User: The target is a putative phosphopantetheine binding protein from Actinomycetes.

Target sequence: MGNITTQEAQDWLIDKIAHRLGVEPSAVPPEQYFDELDLDSTEALILAGEMENWLGFELQTTALWYHPTIKDLAAHLAEEVAQRASA

Starting nanobody, numbered sequentially along its chain: QVQLVESGGGLVQPGGSLRLSCAASRSILDFEVAGWYRQAPGKERESVASHEDDGTINYADSVKGRFTISRDNAKNTVYLQMNSLKPEDTAVYYCTTFEPGLFPLSWGQGTQVTVSS

Reply: All structures and outcomes here are predictions from a model, with no experimental test behind them.

User: The first round tries Ser50→Asn + Asn58→Arg in the binder's CDR2. What happens?

Reply: Predicted binding is reduced, so the starting design remains the reference, meaning the best design so far. Binder Ser50 lies against target Trp65 and hydrogen-bonds to target Tyr66, which binder Asn58 only grazes. The larger side chains may crowd these aromatic rings, but the model cannot place the variant reliably, so its contacts are unknown.

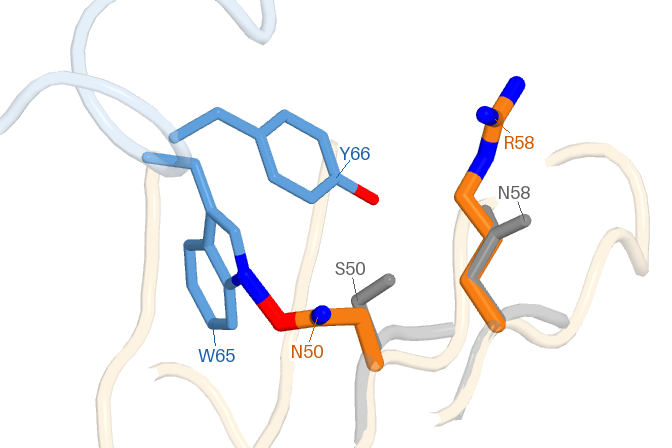
Ser50→Asn + Asn58→Arg, with old side chains in gray, new ones in orange, and target Trp65 and Tyr66 in blue. The close-ups each come from a single predicted structure, whose polar contacts are dashed; the description keeps to bonds found in a majority of the models.

User: What about Val33→Asp + Gly101→Tyr, in CDR1 and CDR3?

Reply: Predicted affinity falls, and the reference stands. Binder Val33 rests on target Trp65, while binder Gly101 just brushes target Leu45. No dependable complex emerges for the variant. A carboxylate beside the indole could be costly, as could losing glycine's flexibility.

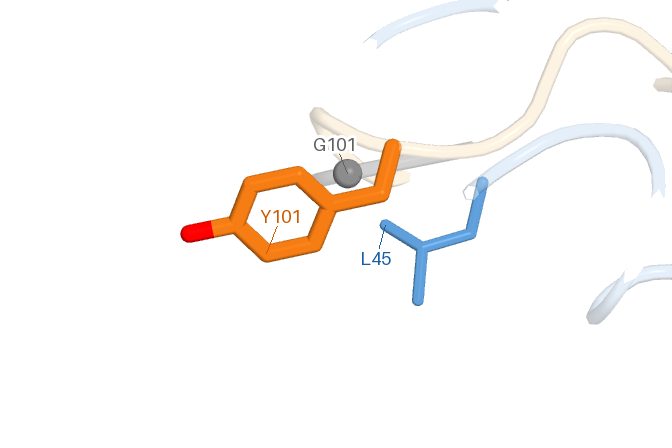
Gly101→Tyr beside target Leu45.

User: And Val33→Asp + Pro104→Arg, again in CDR1 and CDR3?

Reply: This variant is less likely to bind, by the model, and is dropped. In the reference, binder Val33 meets target Trp65 and binder Pro104 meets target Phe34 and Ala44. Both mutations bring charge to largely nonpolar contacts, a plausible penalty, though the variant's placement is too uncertain to show it.

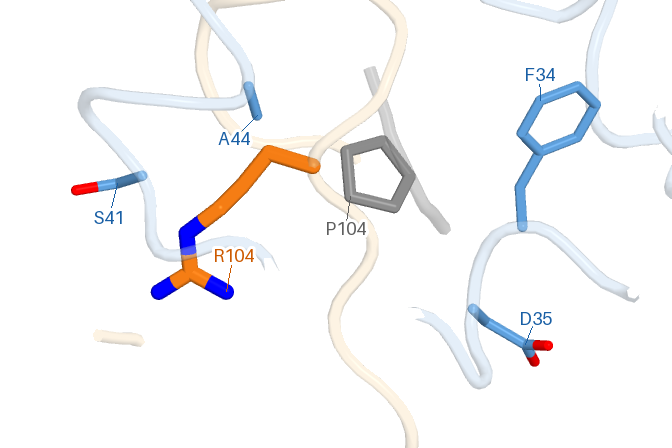
Pro104→Arg with target Phe34, Asp35, Ser41 and Ala44.

User: What does Pro104→Ala do alone?

Reply: Predicted binding is greatly improved, and this becomes the reference. Proline sat against target Phe34 and Ala44; alanine keeps Phe34 and touches Asp35 instead. Nearby, binder Leu105 gains contact with target Pro68, and binder Trp107 with target Tyr33. The gain comes even though binder Arg45 loses its salt bridges to target Asp35 and Glu36. Removing the rigid ring may let the end of CDR3 settle more comfortably.

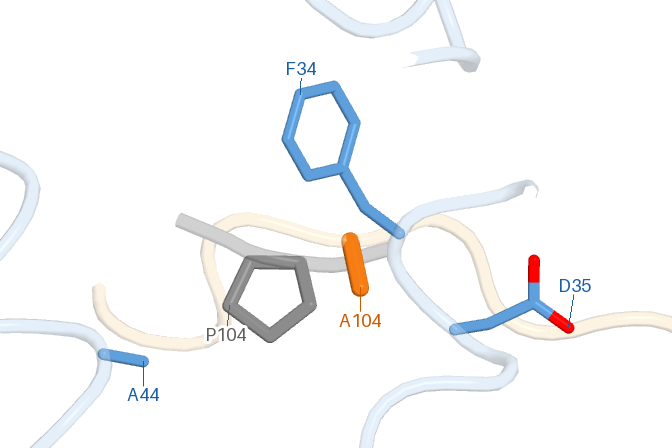
Pro104→Ala with target Phe34, Asp35 and Ala44.

User: How does Phe98→Leu + Leu102→Pro in CDR3 compare?

Reply: Predicted binding is essentially unchanged, so neither mutation is adopted. Binder Phe98 contacts target Leu64, whereas leucine there meets target Thr62 and Trp65. Binder Leu102 only skims target Ala44, while proline nestles against target Ala44, Leu45 and Ala48. Elsewhere, binder Glu52 gains a hydrogen bond to target Tyr66 and binder Ser47 loses its bond to target Trp65, so gains and losses may cancel.

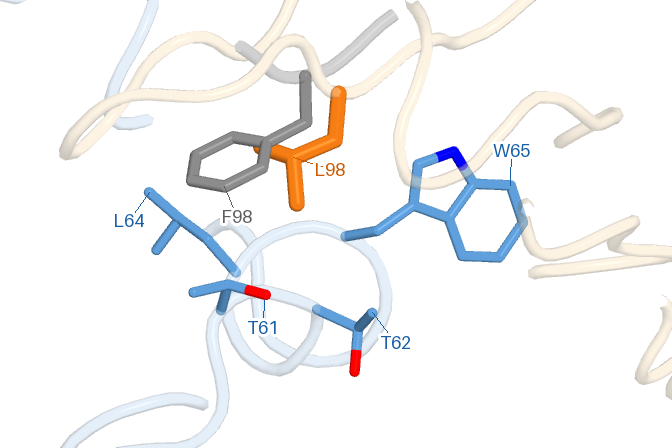
Phe98→Leu with target Thr61, Thr62, Leu64 and Trp65.

User: What about Phe103→Arg in CDR3?

Reply: Predicted affinity falls sharply, and phenylalanine stays. Its ring occupies a hydrophobic patch formed by target Phe34, Ala44, Leu47, Ala48, Met51 and Leu64. Arginine retains only Ala48, and binder Ala104 also comes away from target Phe34. This single mutation suggests that the patch cannot repay the cost of taking a charged group out of water.

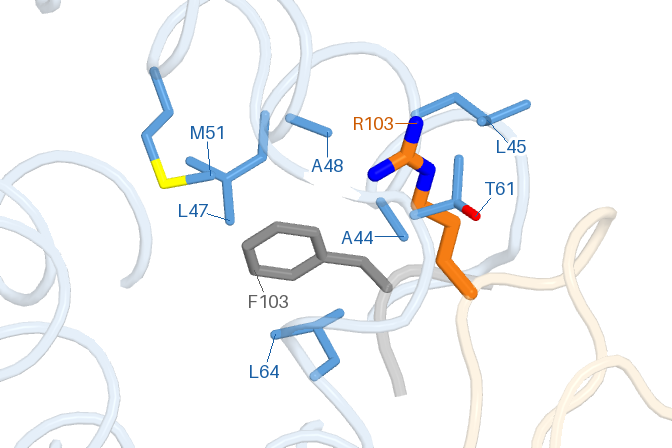
Phe103→Arg among target Ala44, Leu47, Ala48, Met51 and Leu64.

User: And Asn58→Pro + Leu105→Met, in CDR2 and CDR3?

Reply: By the model, this design is far less likely to bind, and it is set aside. Binder Asn58 has only a glancing contact with target Tyr66, while binder Leu105 sits against target Trp65 and Pro68. Proline might distort the backbone, and flexible methionine might fit less snugly, but there is no trustworthy bound structure to check either idea.

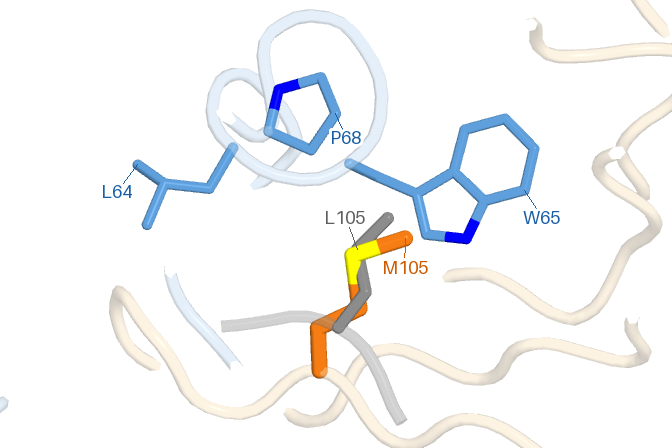
Leu105→Met with target Leu64, Trp65 and Pro68.

User: What comes of Pro100→Glu + Gly101→Glu in CDR3?

Reply: Predicted affinity rises, and both mutations join Ala104 in the reference. Binder Pro100 had no consistent contact, whereas Glu100 leans on target Thr61. Binder Gly101 brushed target Ser41, Ala44 and Leu45, and Glu101 brushes only Leu45. Target Tyr66 gains packing from binder Val33 and Ser50 and a hydrogen bond from binder Glu52, while binder Glu32 lets go of target Thr61. Neither new glutamate forms a salt bridge, so the benefit may lie in how the binder seats itself.

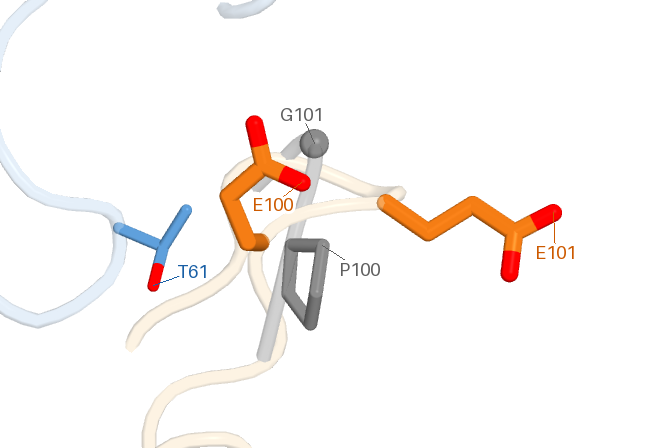
Pro100→Glu + Gly101→Glu near target Thr61, with the old binder laid onto the new pose.

User: How does Val33→Tyr + Phe103→Tyr fare?

Reply: Predicted binding is strongly reduced, leaving the reference as it is. Binder Val33 fits against target Thr62, Trp65 and Tyr66, and binder Phe103 against target Ala44, Leu45, Ala48 and Leu64. The model finds no convincing arrangement for the variant. Tyrosine may be too bulky at the first site, or its hydroxyl unwelcome at the second.

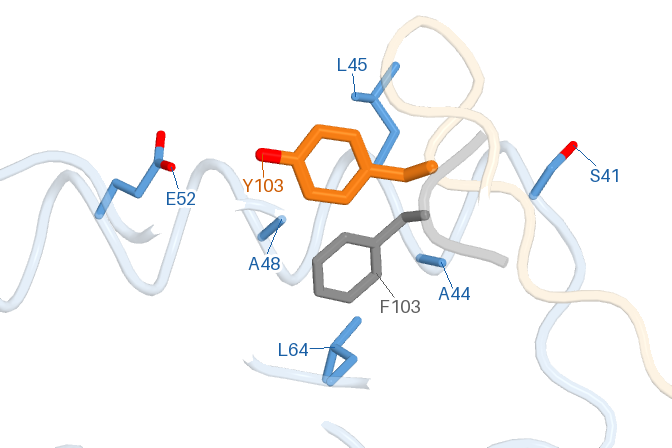
Phe103→Tyr with target Ala44, Leu45, Ala48 and Leu64.

User: What about Leu102→Pro + Ala104→Asp?

Reply: The pair makes the design more likely to bind, by the model, and is carried forward. The local contacts do not explain why: binder position 102 grazes target Ser41 before and after, and position 104 has no lasting contact either way. However, binder Phe103 gains a backbone hydrogen bond to target Ser41 while leaving target Ala48. Binder Glu101 also settles on target Leu45, and binder Glu32 returns to target Thr61. The mutations may act by reshaping the loop.

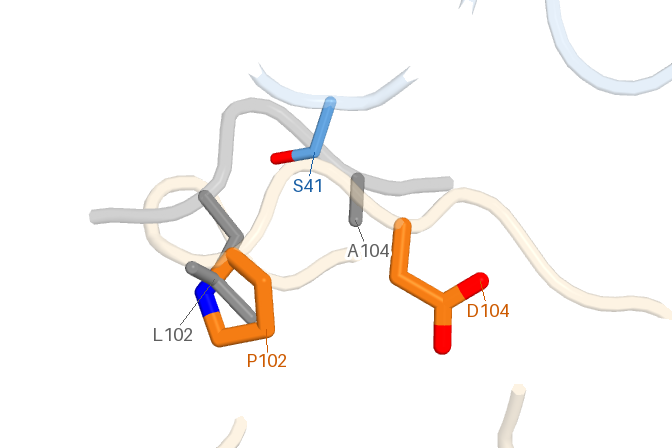
Leu102→Pro + Ala104→Asp near target Ser41.

User: And Phe103→Leu + Leu105→Pro?

Reply: Predicted affinity falls a long way, so the reference holds. Binder Phe103 lies against target Ser41, Ala44 and Leu64, and binder Leu105 against target Asp35 and Pro68. Leucine offers less surface than the ring, and proline restricts the backbone. Either could matter, but the variant's position on the target is unresolved.

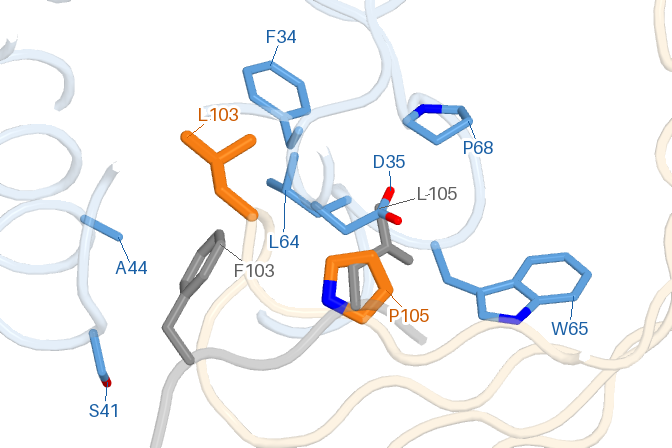
Phe103→Leu + Leu105→Pro laid onto the earlier design's pose, with target Asp35, Ser41, Ala44, Leu64 and Pro68.

User: What does Ser50→Asn + Phe98→Tyr do?

Reply: It greatly reduces predicted binding and is not kept. Binder Asn50 preserves serine's contacts with target Trp65 and Tyr66, including the hydrogen bond. Binder Tyr98 keeps target Trp65 but trades Leu64 for Thr61 and Thr62, hydrogen-bonding to the Thr61 backbone. Meanwhile, binder Glu52 loses target Thr62 and binder Glu101 loses target Leu45. The added bond may not repay the lost packing, though neither mutation can be blamed alone.

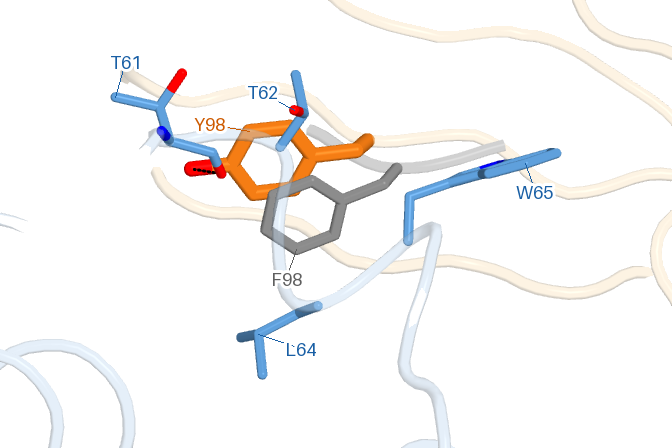
Phe98→Tyr with target Thr61, Thr62, Leu64 and Trp65.

User: How about Thr96→Ile, at the base of CDR3?

Reply: The model makes this variant much less likely to bind, so threonine remains. Both residues touch target Trp65 and make a backbone hydrogen bond to it, so the immediate contacts do not explain the drop. Farther away, binder Glu32, Glu52 and Glu101 lose their packing on target Thr61, Thr62 and Leu45, respectively, while other contacts form. The bulkier isoleucine may nudge the whole interface.

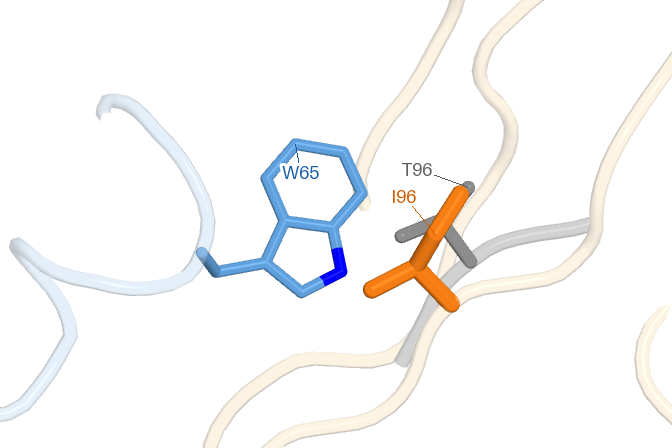
Thr96→Ile beside target Trp65.

User: What happens with Glu32→Ile + Glu100→Arg, in CDR1 and CDR3?

Reply: Predicted affinity stays about level, and the reference is retained. Binder Ile32 keeps glutamate's contact with target Thr61 and adds Thr62. Binder Glu100 rested on target Thr61, whereas arginine only skims it and target Leu45. Tolerance of so large a change in charge suggests that neither position strictly needs an acid.

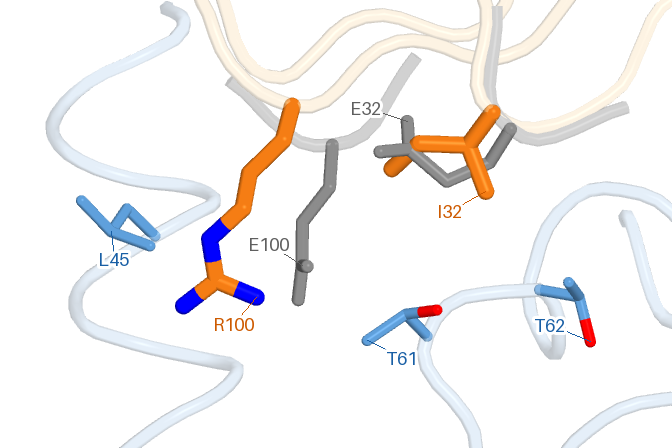
Glu32→Ile + Glu100→Arg with target Leu45, Thr61 and Thr62.

User: And Phe103→Glu?

Reply: Predicted binding is severely reduced, and the mutation is discarded. Binder Phe103 packs against target Ser41, Ala44 and Leu64, with its backbone bonded to Ser41. Glutamate loses that bond and makes only faint contact with target Ser41, Ala44 and Leu45. Both charges have now fared poorly here, which points to a need for nonpolar bulk.

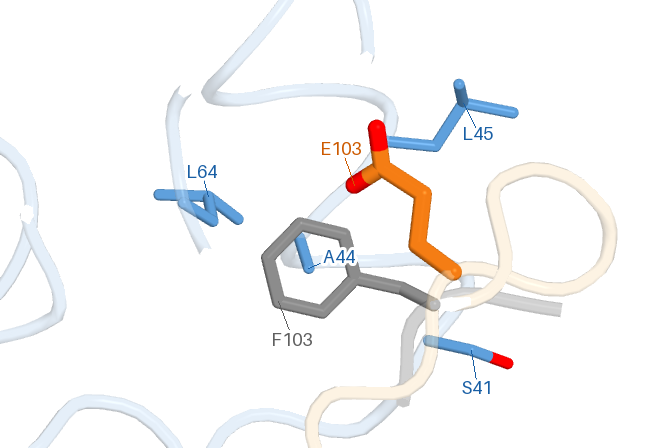
Phe103→Glu with target Ser41, Ala44, Leu45 and Leu64.

User: What does Leu105→Ile change?

Reply: Predicted affinity falls steeply, so leucine stays. Binder Leu105 reaches target Asp35 and Pro68, but isoleucine reaches only Asp35. Binder Glu32, Glu52 and Glu101 also lose packing, although binder Phe98 gains target Thr61 and Thr62. Since these side chains are isomers, shape is the likely issue: isoleucine branches closer to the backbone.

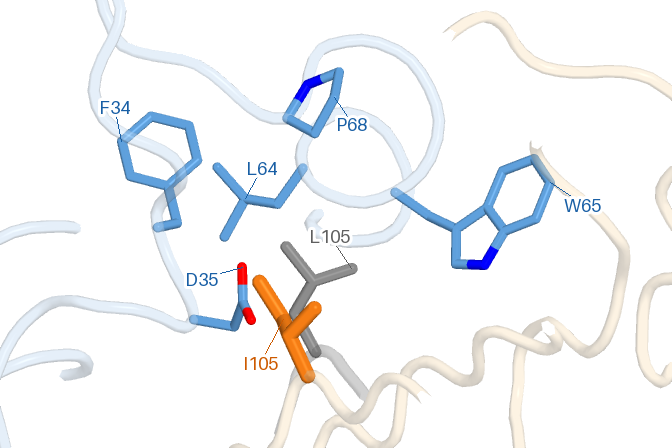
Leu105→Ile with target Phe34, Asp35, Trp65 and Pro68.

User: How does Val33→Pro + Phe98→Trp do?

Reply: Binding becomes far less likely, by the model, and the reference is unchanged. Binder Val33 and Phe98 both lie against target Trp65, also touching target Thr62 and Leu64, respectively. The variant cannot be positioned with any certainty. Proline could bend CDR1, or tryptophan could overfill the space beside the target's indole.

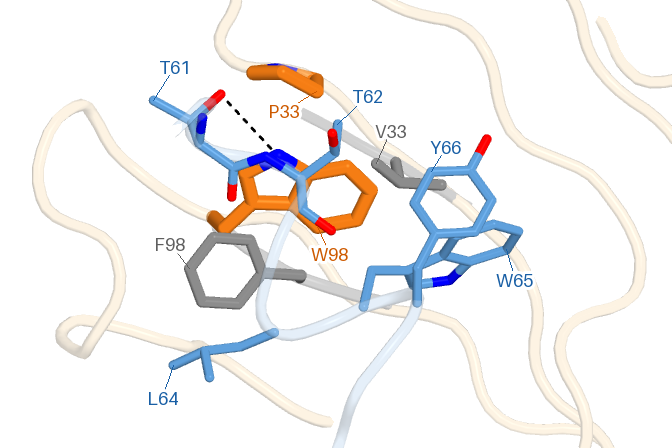
Val33→Pro + Phe98→Trp with target Thr62, Leu64, Trp65 and Tyr66.

User: What about Ser50→Asn + Phe103→Tyr?

Reply: Predicted binding is much reduced, and the pair is not adopted. Binder Asn50 again keeps serine's contacts with target Trp65 and Tyr66. Binder Tyr103 holds target Ser41 and Ala44, but exchanges Leu64 for Leu45 and loses the backbone bond to Ser41. Binder Arg45 regains salt bridges to target Asp35 and Glu36 without rescuing the design. The hydroxyl may displace the ring, though its effect cannot be separated from that of Asn50.

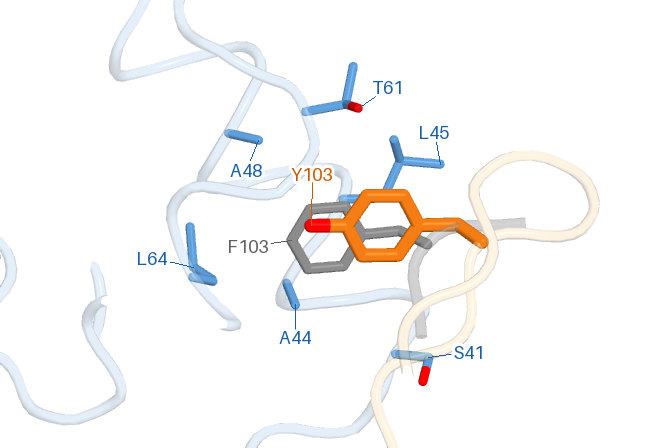
Phe103→Tyr with target Ser41, Ala44, Leu45 and Leu64, the old binder laid onto the new pose.

User: Which design is best overall?

Reply: The reference from round ten, whose predicted binding is greatly improved over the start. It carries Pro100→Glu + Gly101→Glu + Leu102→Pro + Pro104→Asp, the last by way of alanine.

Final sequence: QVQLVESGGGLVQPGGSLRLSCAASRSILDFEVAGWYRQAPGKERESVASHEDDGTINYADSVKGRFTISRDNAKNTVYLQMNSLKPEDTAVYYCTTFEEEPFDLSWGQGTQVTVSS

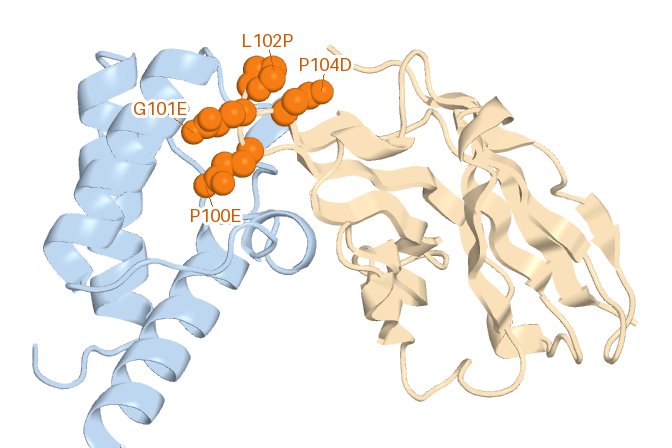
The final complex, with the target in pale blue, the binder in pale orange, and side chains that differ from the start as orange spheres.

User: What does this target want from a binder?

Reply: The predictions favor a close fit around target Trp65 and Tyr66. Binder Val33, Tyr37, Ser47, Ser50, Thr96 and Phe98 surround the tryptophan, while binder Ser50, Glu52 and Asn58 hydrogen-bond to the tyrosine. Compact side chains appear preferable at binder positions 33, 50 and 96, although only 96 is changed alone. Position 98 seems to suit phenylalanine or leucine.

They also favor binder Phe103 against target Ala44 and Leu64, with its backbone bonded to target Ser41, and binder Leu105 and Trp107 against target Asp35 and Pro68. The room for improvement lies at binder positions 100 to 102 and 104, where loop shape may matter more than direct contact. The clearest gain comes from replacing Pro104 with alanine, and aspartate later serves there alongside Pro102.

The predictions argue against charge at binder position 103 and isoleucine at 96 or 105. Paired mutations also cast doubt on tyrosine at 103, larger rings at 98 and asparagine at 50. Extra hydrogen bonds or salt bridges do not by themselves raise predicted affinity when the nonpolar fit suffers.